# Designing a minibinder for a cyclophilin-like domain-containing protein from Erysipelotrichaceae

Target sequence: MKIKISDTRGNDVTCTLNESEAAHALERMLPLKTSLSDYASNEKGFMPPKKINVFGAPLANGGTEVLAYYRPWNVVMLIYGGYSEYDELYELGMPVAGQGQIRNMKGEVLIEEIY

Starting binder sequence: SEEEEIEARQKAHIEIHIKAAKSIEEIAKKKGKSDDEAQEAIKEIRLAGRDPELSPEEYEEKAKSIVKEFAQ

In silico complex, binder last:
Amino acid sequence: MKIKISDTRGNDVTCTLNESEAAHALERMLPLKTSLSDYASNEKGFMPPKKINVFGAPLANGGTEVLAYYRPWNVVMLIYGGYSEYDELYELGMPVAGQGQIRNMKGEVLIEEIY
Amino acid sequence: SEEEEIEARQKAHIEIHIKAAKSIEEIAKKKGKSDDEAQEAIKEIRLAGRDPELSPEEYEEKAKSIVKEFAQ
Repeated sequence: MKIKISDTRGNDVTCTLNESEAAHALERMLPLKTSLSDYASNEKGFMPPKKINVFGAPLANGGTEVLAYYRPWNVVMLIYGGYSEYDELYELGMPVAGQGQIRNMKGEVLIEEIY
Repeated sequence: SEEEEIEARQKAHIEIHIKAAKSIEEIAKKKGKSDDEAQEAIKEIRLAGRDPELSPEEYEEKAKSIVKEFAQ
């Protein structure tokens, strides 16, 4: 199952969601209009309208990029440009298109389910 | 309420982290430090904020200390 994150500046990122209940919980909140903030130079994120239950969700193991949930802050993070595993970062899915646009995304985004 | 206090602390920690991470990235750019070095310092700051007993003021002092060490 796929989602699209789009800003008002023509940037679009497509992510696949994994089969975890945490990923399904995010899917059930869509479509979502929210604000994307910078948490670090490689981390964009937004707070979901509801906290996500992470029971059974896989940890994000480090890599180039990930769509993840950082439970301590209640933030869904779109991480790009390399990251290492850190505690309580749960993988929800992966960017599969538009990865090069993530660094340019800012402000209001629409998050929606796509086929 | 207890939930409101927890949420306020969480917001304060996030704001402290974002400010400190920006400082690390600016220092790395100015001094020619690698992206890997900057990411490790930012990770250290994030992990320091995981202590449940840490006040926002105490977290800010730890974060500033890490930034200061990185700047050396």

All structures and binding effects here are computational predictions, with no experimental measurements behind them.

## 1. Q10L

What happens when leucine replaces a glutamine in the binder's first helix?

Prediction: The mutant outperforms the starting design in silico. Gln10 lay against target Trp73 and hydrogen-bonded to the backbone of target Pro72. Leu10 keeps only the tryptophan contact, where a nonpolar surface may compensate for the lost bond. This mutant becomes the parent, the best design so far, on which further edits are made.

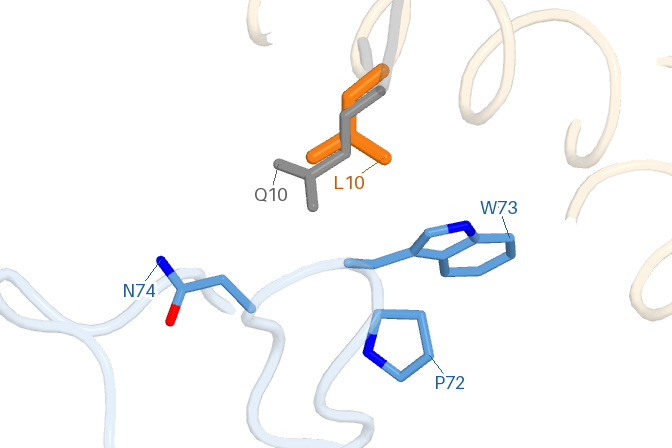
Q10L near target Pro72 and Trp73, with the old side chain gray, the new one orange and target residues blue. Here and below, any dashes link polar atoms that lie close in one sampled model; the description keeps to bonds found in a majority of the models.

## 2. I18K

How does lysine fare further along that helix?

Prediction: The modelled interface is about as good as before. Like isoleucine, Lys18 rests against target Tyr39, and its amine adds a hydrogen bond to target Ser37. That brings no net gain, so the parent stays.

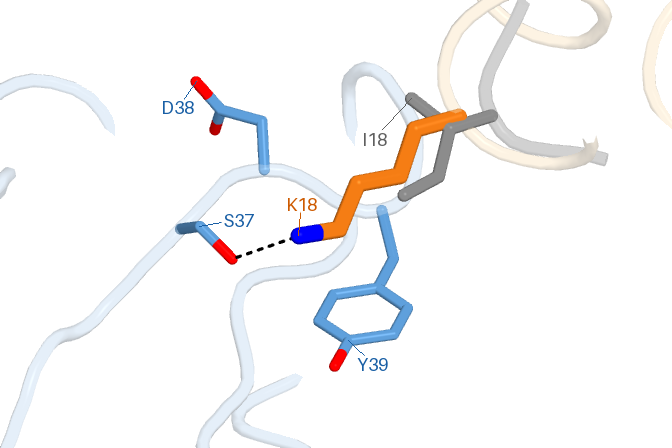
I18K beside target Ser37, Asp38 and Tyr39.

## 3. K43L

What if a lysine in the second helix becomes leucine?

Prediction: The mutant matches the parent in silico and is set aside. Leu43 still touches target Tyr86 but gives up lysine's salt bridge and backbone hydrogen bond with target Glu85, suggesting that these add little.

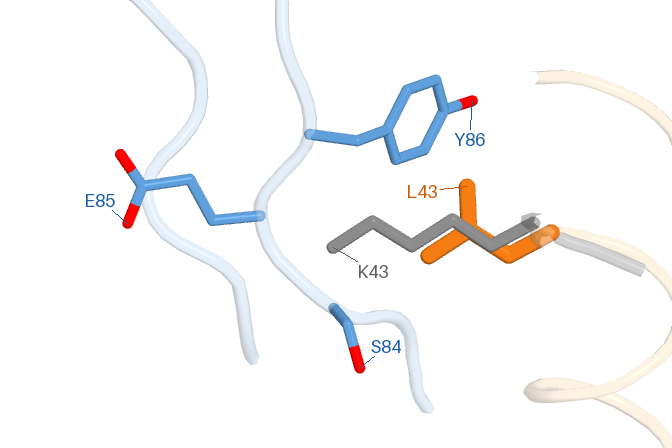
K43L with target Ser84, Glu85 and Tyr86.

## 4. E25R

What does a charge reversal in the first helix do?

Prediction: The modelled interface deteriorates, and the parent stays. Binder Glu25 touches target Ala40 and hydrogen-bonds to both the side chain and backbone of target Ser41. Arginine's side chain cannot accept such bonds, a possible cause, though the mutant's placement is uncertain.

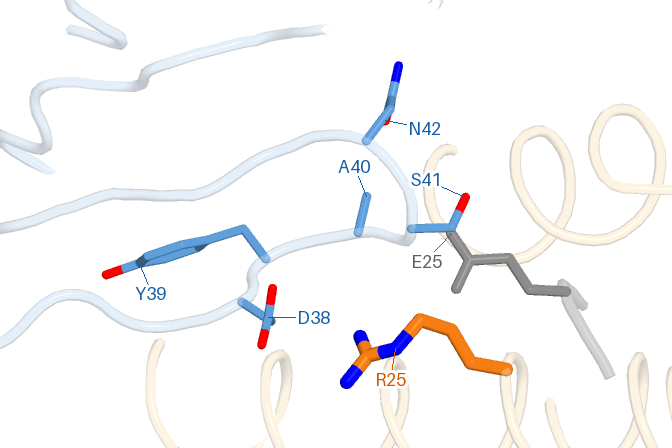
E25R near target Tyr39, Ala40, Ser41 and Asn42.

## 5. R46M

How does methionine compare with arginine in the second helix?

Prediction: The mutant underperforms badly in silico and is dropped. Binder Arg46 lies against target Tyr70, Trp73 and Tyr86 and forms a salt bridge with target Glu43. Methionine is long and flexible but uncharged, which may explain why no reliable binding arrangement emerges.

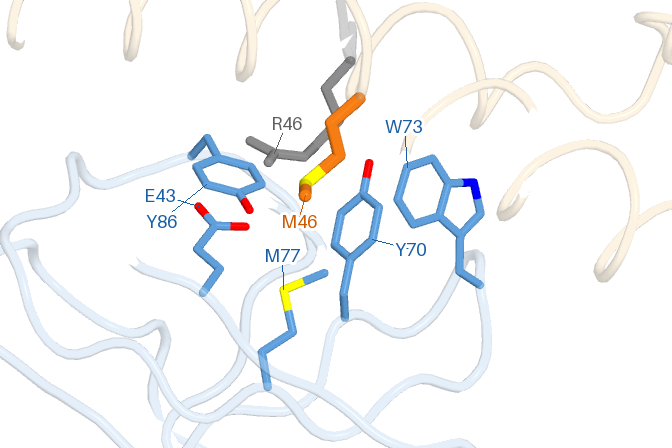
R46M among target Glu43, Tyr70, Trp73 and Tyr86.

## 6. E25L+R46Q

What follows when both helices trade a charged residue for a neutral one?

Prediction: The modelled interface deteriorates sharply, so neither edit is kept. Leu25 cannot hydrogen-bond to target Ser41, and Gln46 cannot form a salt bridge with target Glu43. Either loss could matter, and the complex is too uncertain to tell.

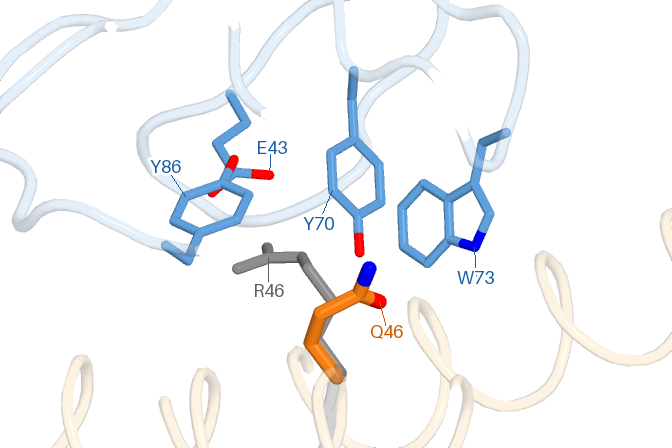
R46Q, with the mutant laid onto the parent's pose, near target Glu43, Tyr70, Trp73 and Tyr86.

## 7. A21R+E40G

What about enlarging a side chain in the first helix and removing one in the second?

Prediction: In silico, this mutant underperforms by a wide margin and is discarded. Binder Ala21 only grazes target Tyr39 and Ala40, as binder Glu40 does target Ser84. Arginine might crowd the interface, or glycine might loosen its helix, but without a dependable model of the complex both remain guesses.

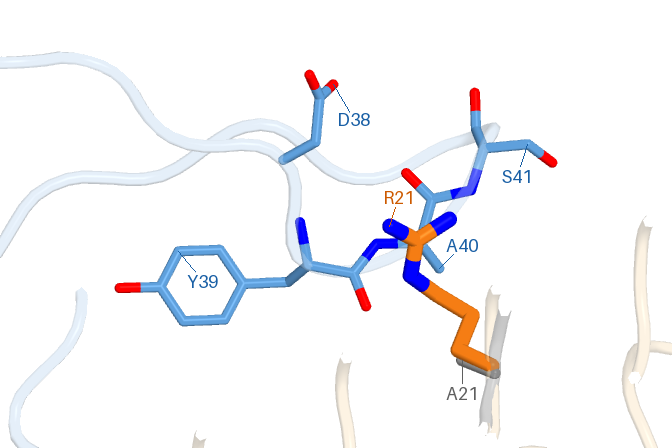
A21R, with the mutant laid onto the parent's pose, near target Tyr39 and Ala40.

## 8. L10F

How does an aromatic ring do at binder position 10?

Prediction: The mutant underperforms in silico, and Leu10 stays against target Trp73. Phenylalanine is bulkier and more rigid than leucine or glutamine and may fit poorly there, although its position cannot be pinned down.

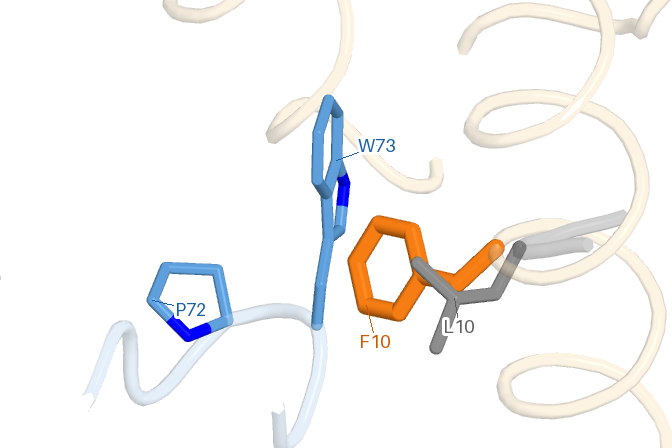
L10F beside target Pro72 and Trp73.

## 9. H17F

And phenylalanine in place of histidine, two helical turns along?

Prediction: The modelled interface improves, making this the new parent. Both His17 and Phe17 lie against target Trp73, so the gain may come from a less polar ring covering the tryptophan. Elsewhere, binder Arg50 settles against target Asp87, while binder Glu25 loses touch with target Ala40.

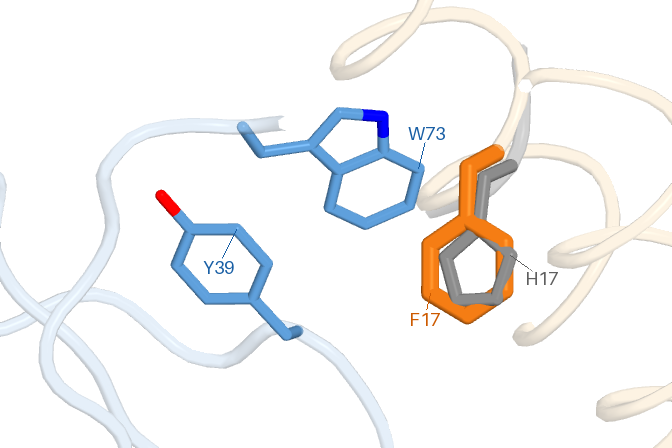
H17F with target Tyr39 and Trp73.

## 10. R46F

What does phenylalanine do at binder position 46?

Prediction: The modelled interface deteriorates severely, and the edit is dropped. A ring might seem suited to target Tyr70, Trp73 and Tyr86, but it cannot reproduce arginine's salt bridge to target Glu43. The mutant finds no convincing place on the target.

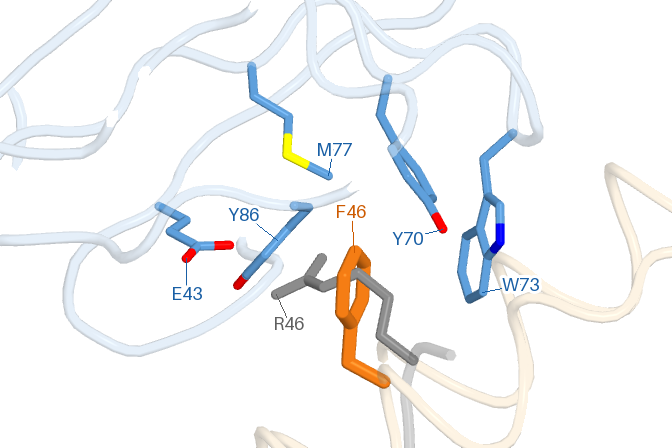
R46F among target Glu43, Tyr70, Trp73 and Tyr86.

## 11. I14L+I18V

What comes of swapping two isoleucines in the first helix for close relatives?

Prediction: The pair greatly underperforms in silico, so the parent stands. Binder Ile14 touches target Tyr39 and Trp73, and Ile18 also meets Tyr39. Moving one branch and shortening the other side chain may spoil that fit, but the complex is uncertain and neither edit can be singled out.

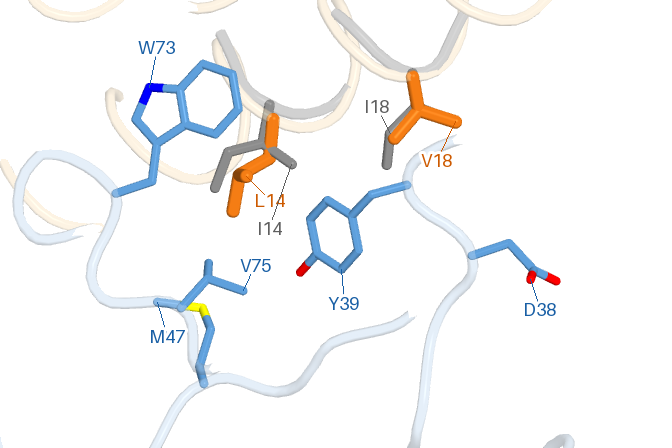
I14L+I18V near target Tyr39, Met47, Trp73 and Val75.

## 12. R46L

How does leucine fare at binder position 46?

Prediction: Here the mutant underperforms heavily in silico and is not kept. Its docking is unreliable, and leucine offers neither arginine's reach among the target's rings nor its charge for target Glu43. Every replacement tried here removes that charge, a plausible common cause.

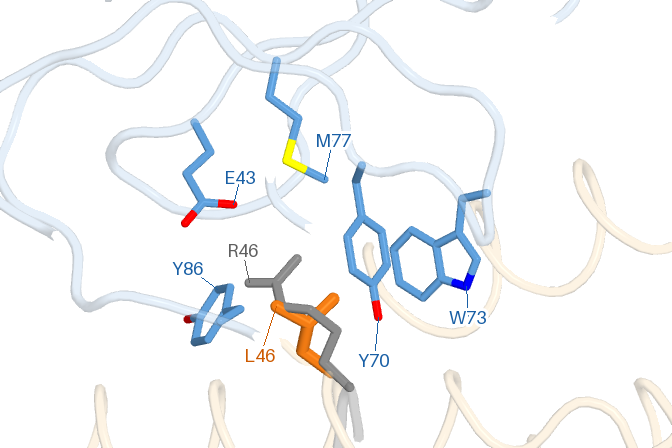
R46L among target Glu43, Tyr70, Trp73 and Tyr86.

## 13. I14Q

What if binder position 14 becomes polar?

Prediction: The modelled interface holds level, and Ile14 stays. Gln14 preserves the contacts with target Tyr39 and Trp73, adding hydrogen bonds to Tyr39 and the Trp73 backbone. The cost of burying a polar group may offset them. Binder Gln39 also loses its bond to the backbone of target Gly82.

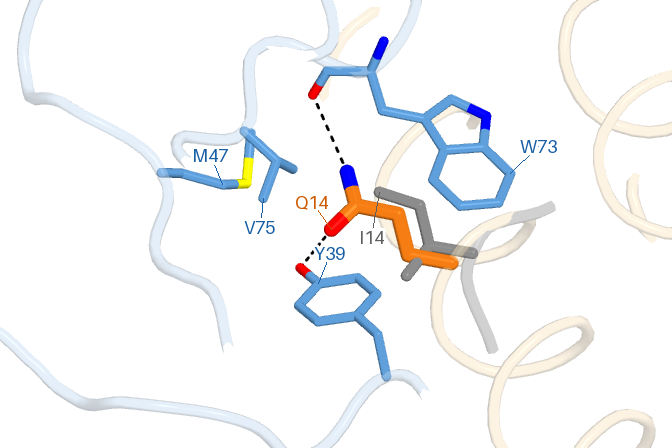
I14Q with target Tyr39, Met47, Trp73 and Val75.

## 14. I18K+R50K

What happens with a new lysine in each helix?

Prediction: This mutant outperforms the parent in silico and replaces it. Lys18 again touches target Tyr39 and bonds to target Ser37. Lys50 retains arginine's contact with target Pro72 and its salt bridges to target Asp87 and Glu88, though it no longer nestles against Asp87. The backbone of binder Gly49 gains a hydrogen bond to target Trp73. I18K alone was neutral, which points toward R50K or the combination, but that test used an earlier parent.

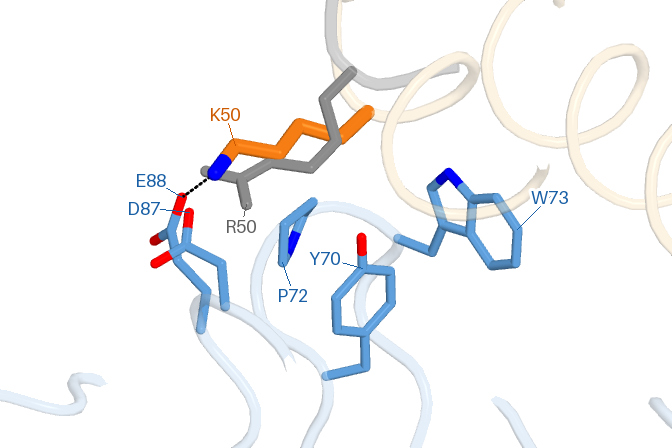
R50K near target Pro72, Trp73, Asp87 and Glu88.

## 15. L10Q+P52V

What if glutamine returns to position 10 while a loop proline becomes valine?

Prediction: The modelled interface improves, and both edits carry forward. Gln10 regains its bond to the backbone of target Pro72 and still touches target Trp73. Val52 just brushes both, whereas proline made no lasting contact. Binder His13 now meets Trp73, and binder Ile14 reaches target Val75. Since leucine did better earlier, the preference at position 10 may depend on its surroundings, or valine may supply the gain.

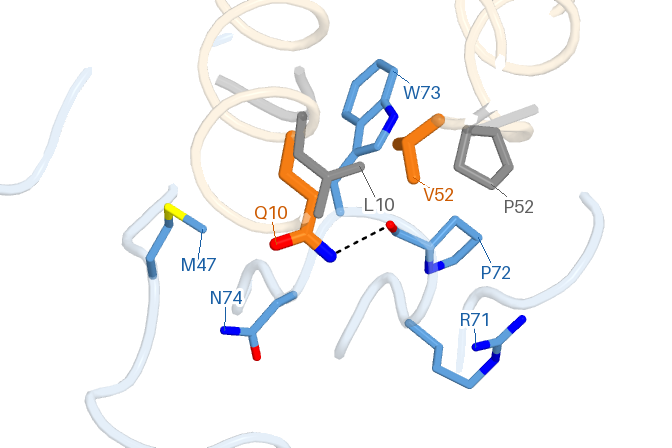
L10Q+P52V around target Pro72, Trp73 and Asn74.

## 16. K50Q+S55P

What results from glutamine in the second helix together with proline in the loop after it?

Prediction: The mutant outperforms in silico and becomes the parent. Gln50 stays against target Pro72 and exchanges lysine's salt bridges with target Asp87 and Glu88 for hydrogen bonds to target Tyr70 and Asp87. Neither Ser55 nor Pro55 holds a contact with the target, though proline may stiffen the loop. The contributions cannot be separated.

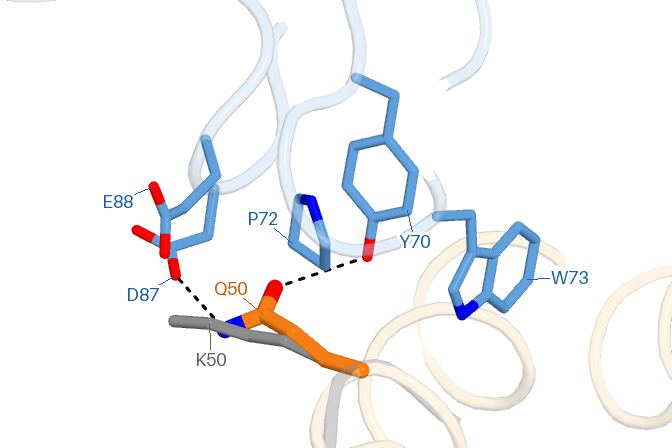
K50Q near target Tyr70, Pro72, Asp87 and Glu88.

## What the predictions favor

The best design overall is the mutant from trial 16: SEEEEIEARQKAHIEIFKKAAKSIEEIAKKKGKSDDEAQEAIKEIRLAGQDVELPPEEYEEKAKSIVKEFAQ

It carries H17F+I18K+R50Q+P52V+S55P relative to the starting design, which it far outperforms in silico, and its interface is modelled with confidence.

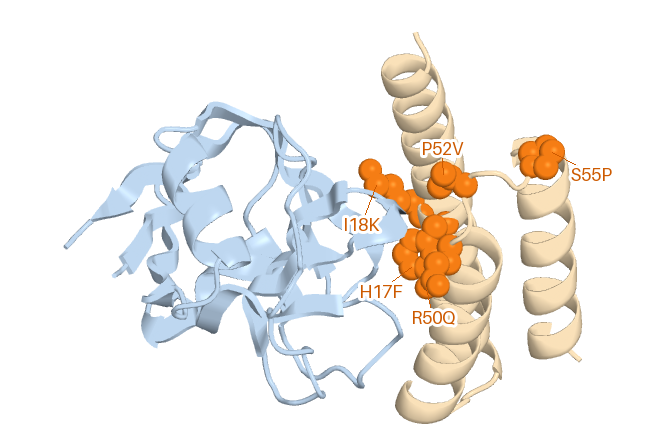
The whole final complex, with the target pale blue, the binder pale orange and side chains that differ from the start as orange spheres.

The predictions favor a binder that surrounds target Trp73 and covers target Tyr39. Binder Gln10, His13, Ile14 and Phe17 all meet the tryptophan, and Ile14, Phe17 and Lys18 meet the tyrosine. Position 17 prefers phenylalanine to histidine, position 10 takes glutamine or leucine, position 14 isoleucine or glutamine, and position 18 isoleucine or lysine.

The clearest preference is for binder Arg46, which pairs with target Glu43 amid aromatic rings. Binder Glu25 is worth keeping as a hydrogen-bond partner for target Ser41. Charge appears optional at binder position 43, and also at 50, where glutamine can bond to target Tyr70 and Asp87.

The predictions argue against neutral residues at binder position 46, arginine at 25, phenylalanine at 10, and the pairs A21R+E40G and I14L+I18V.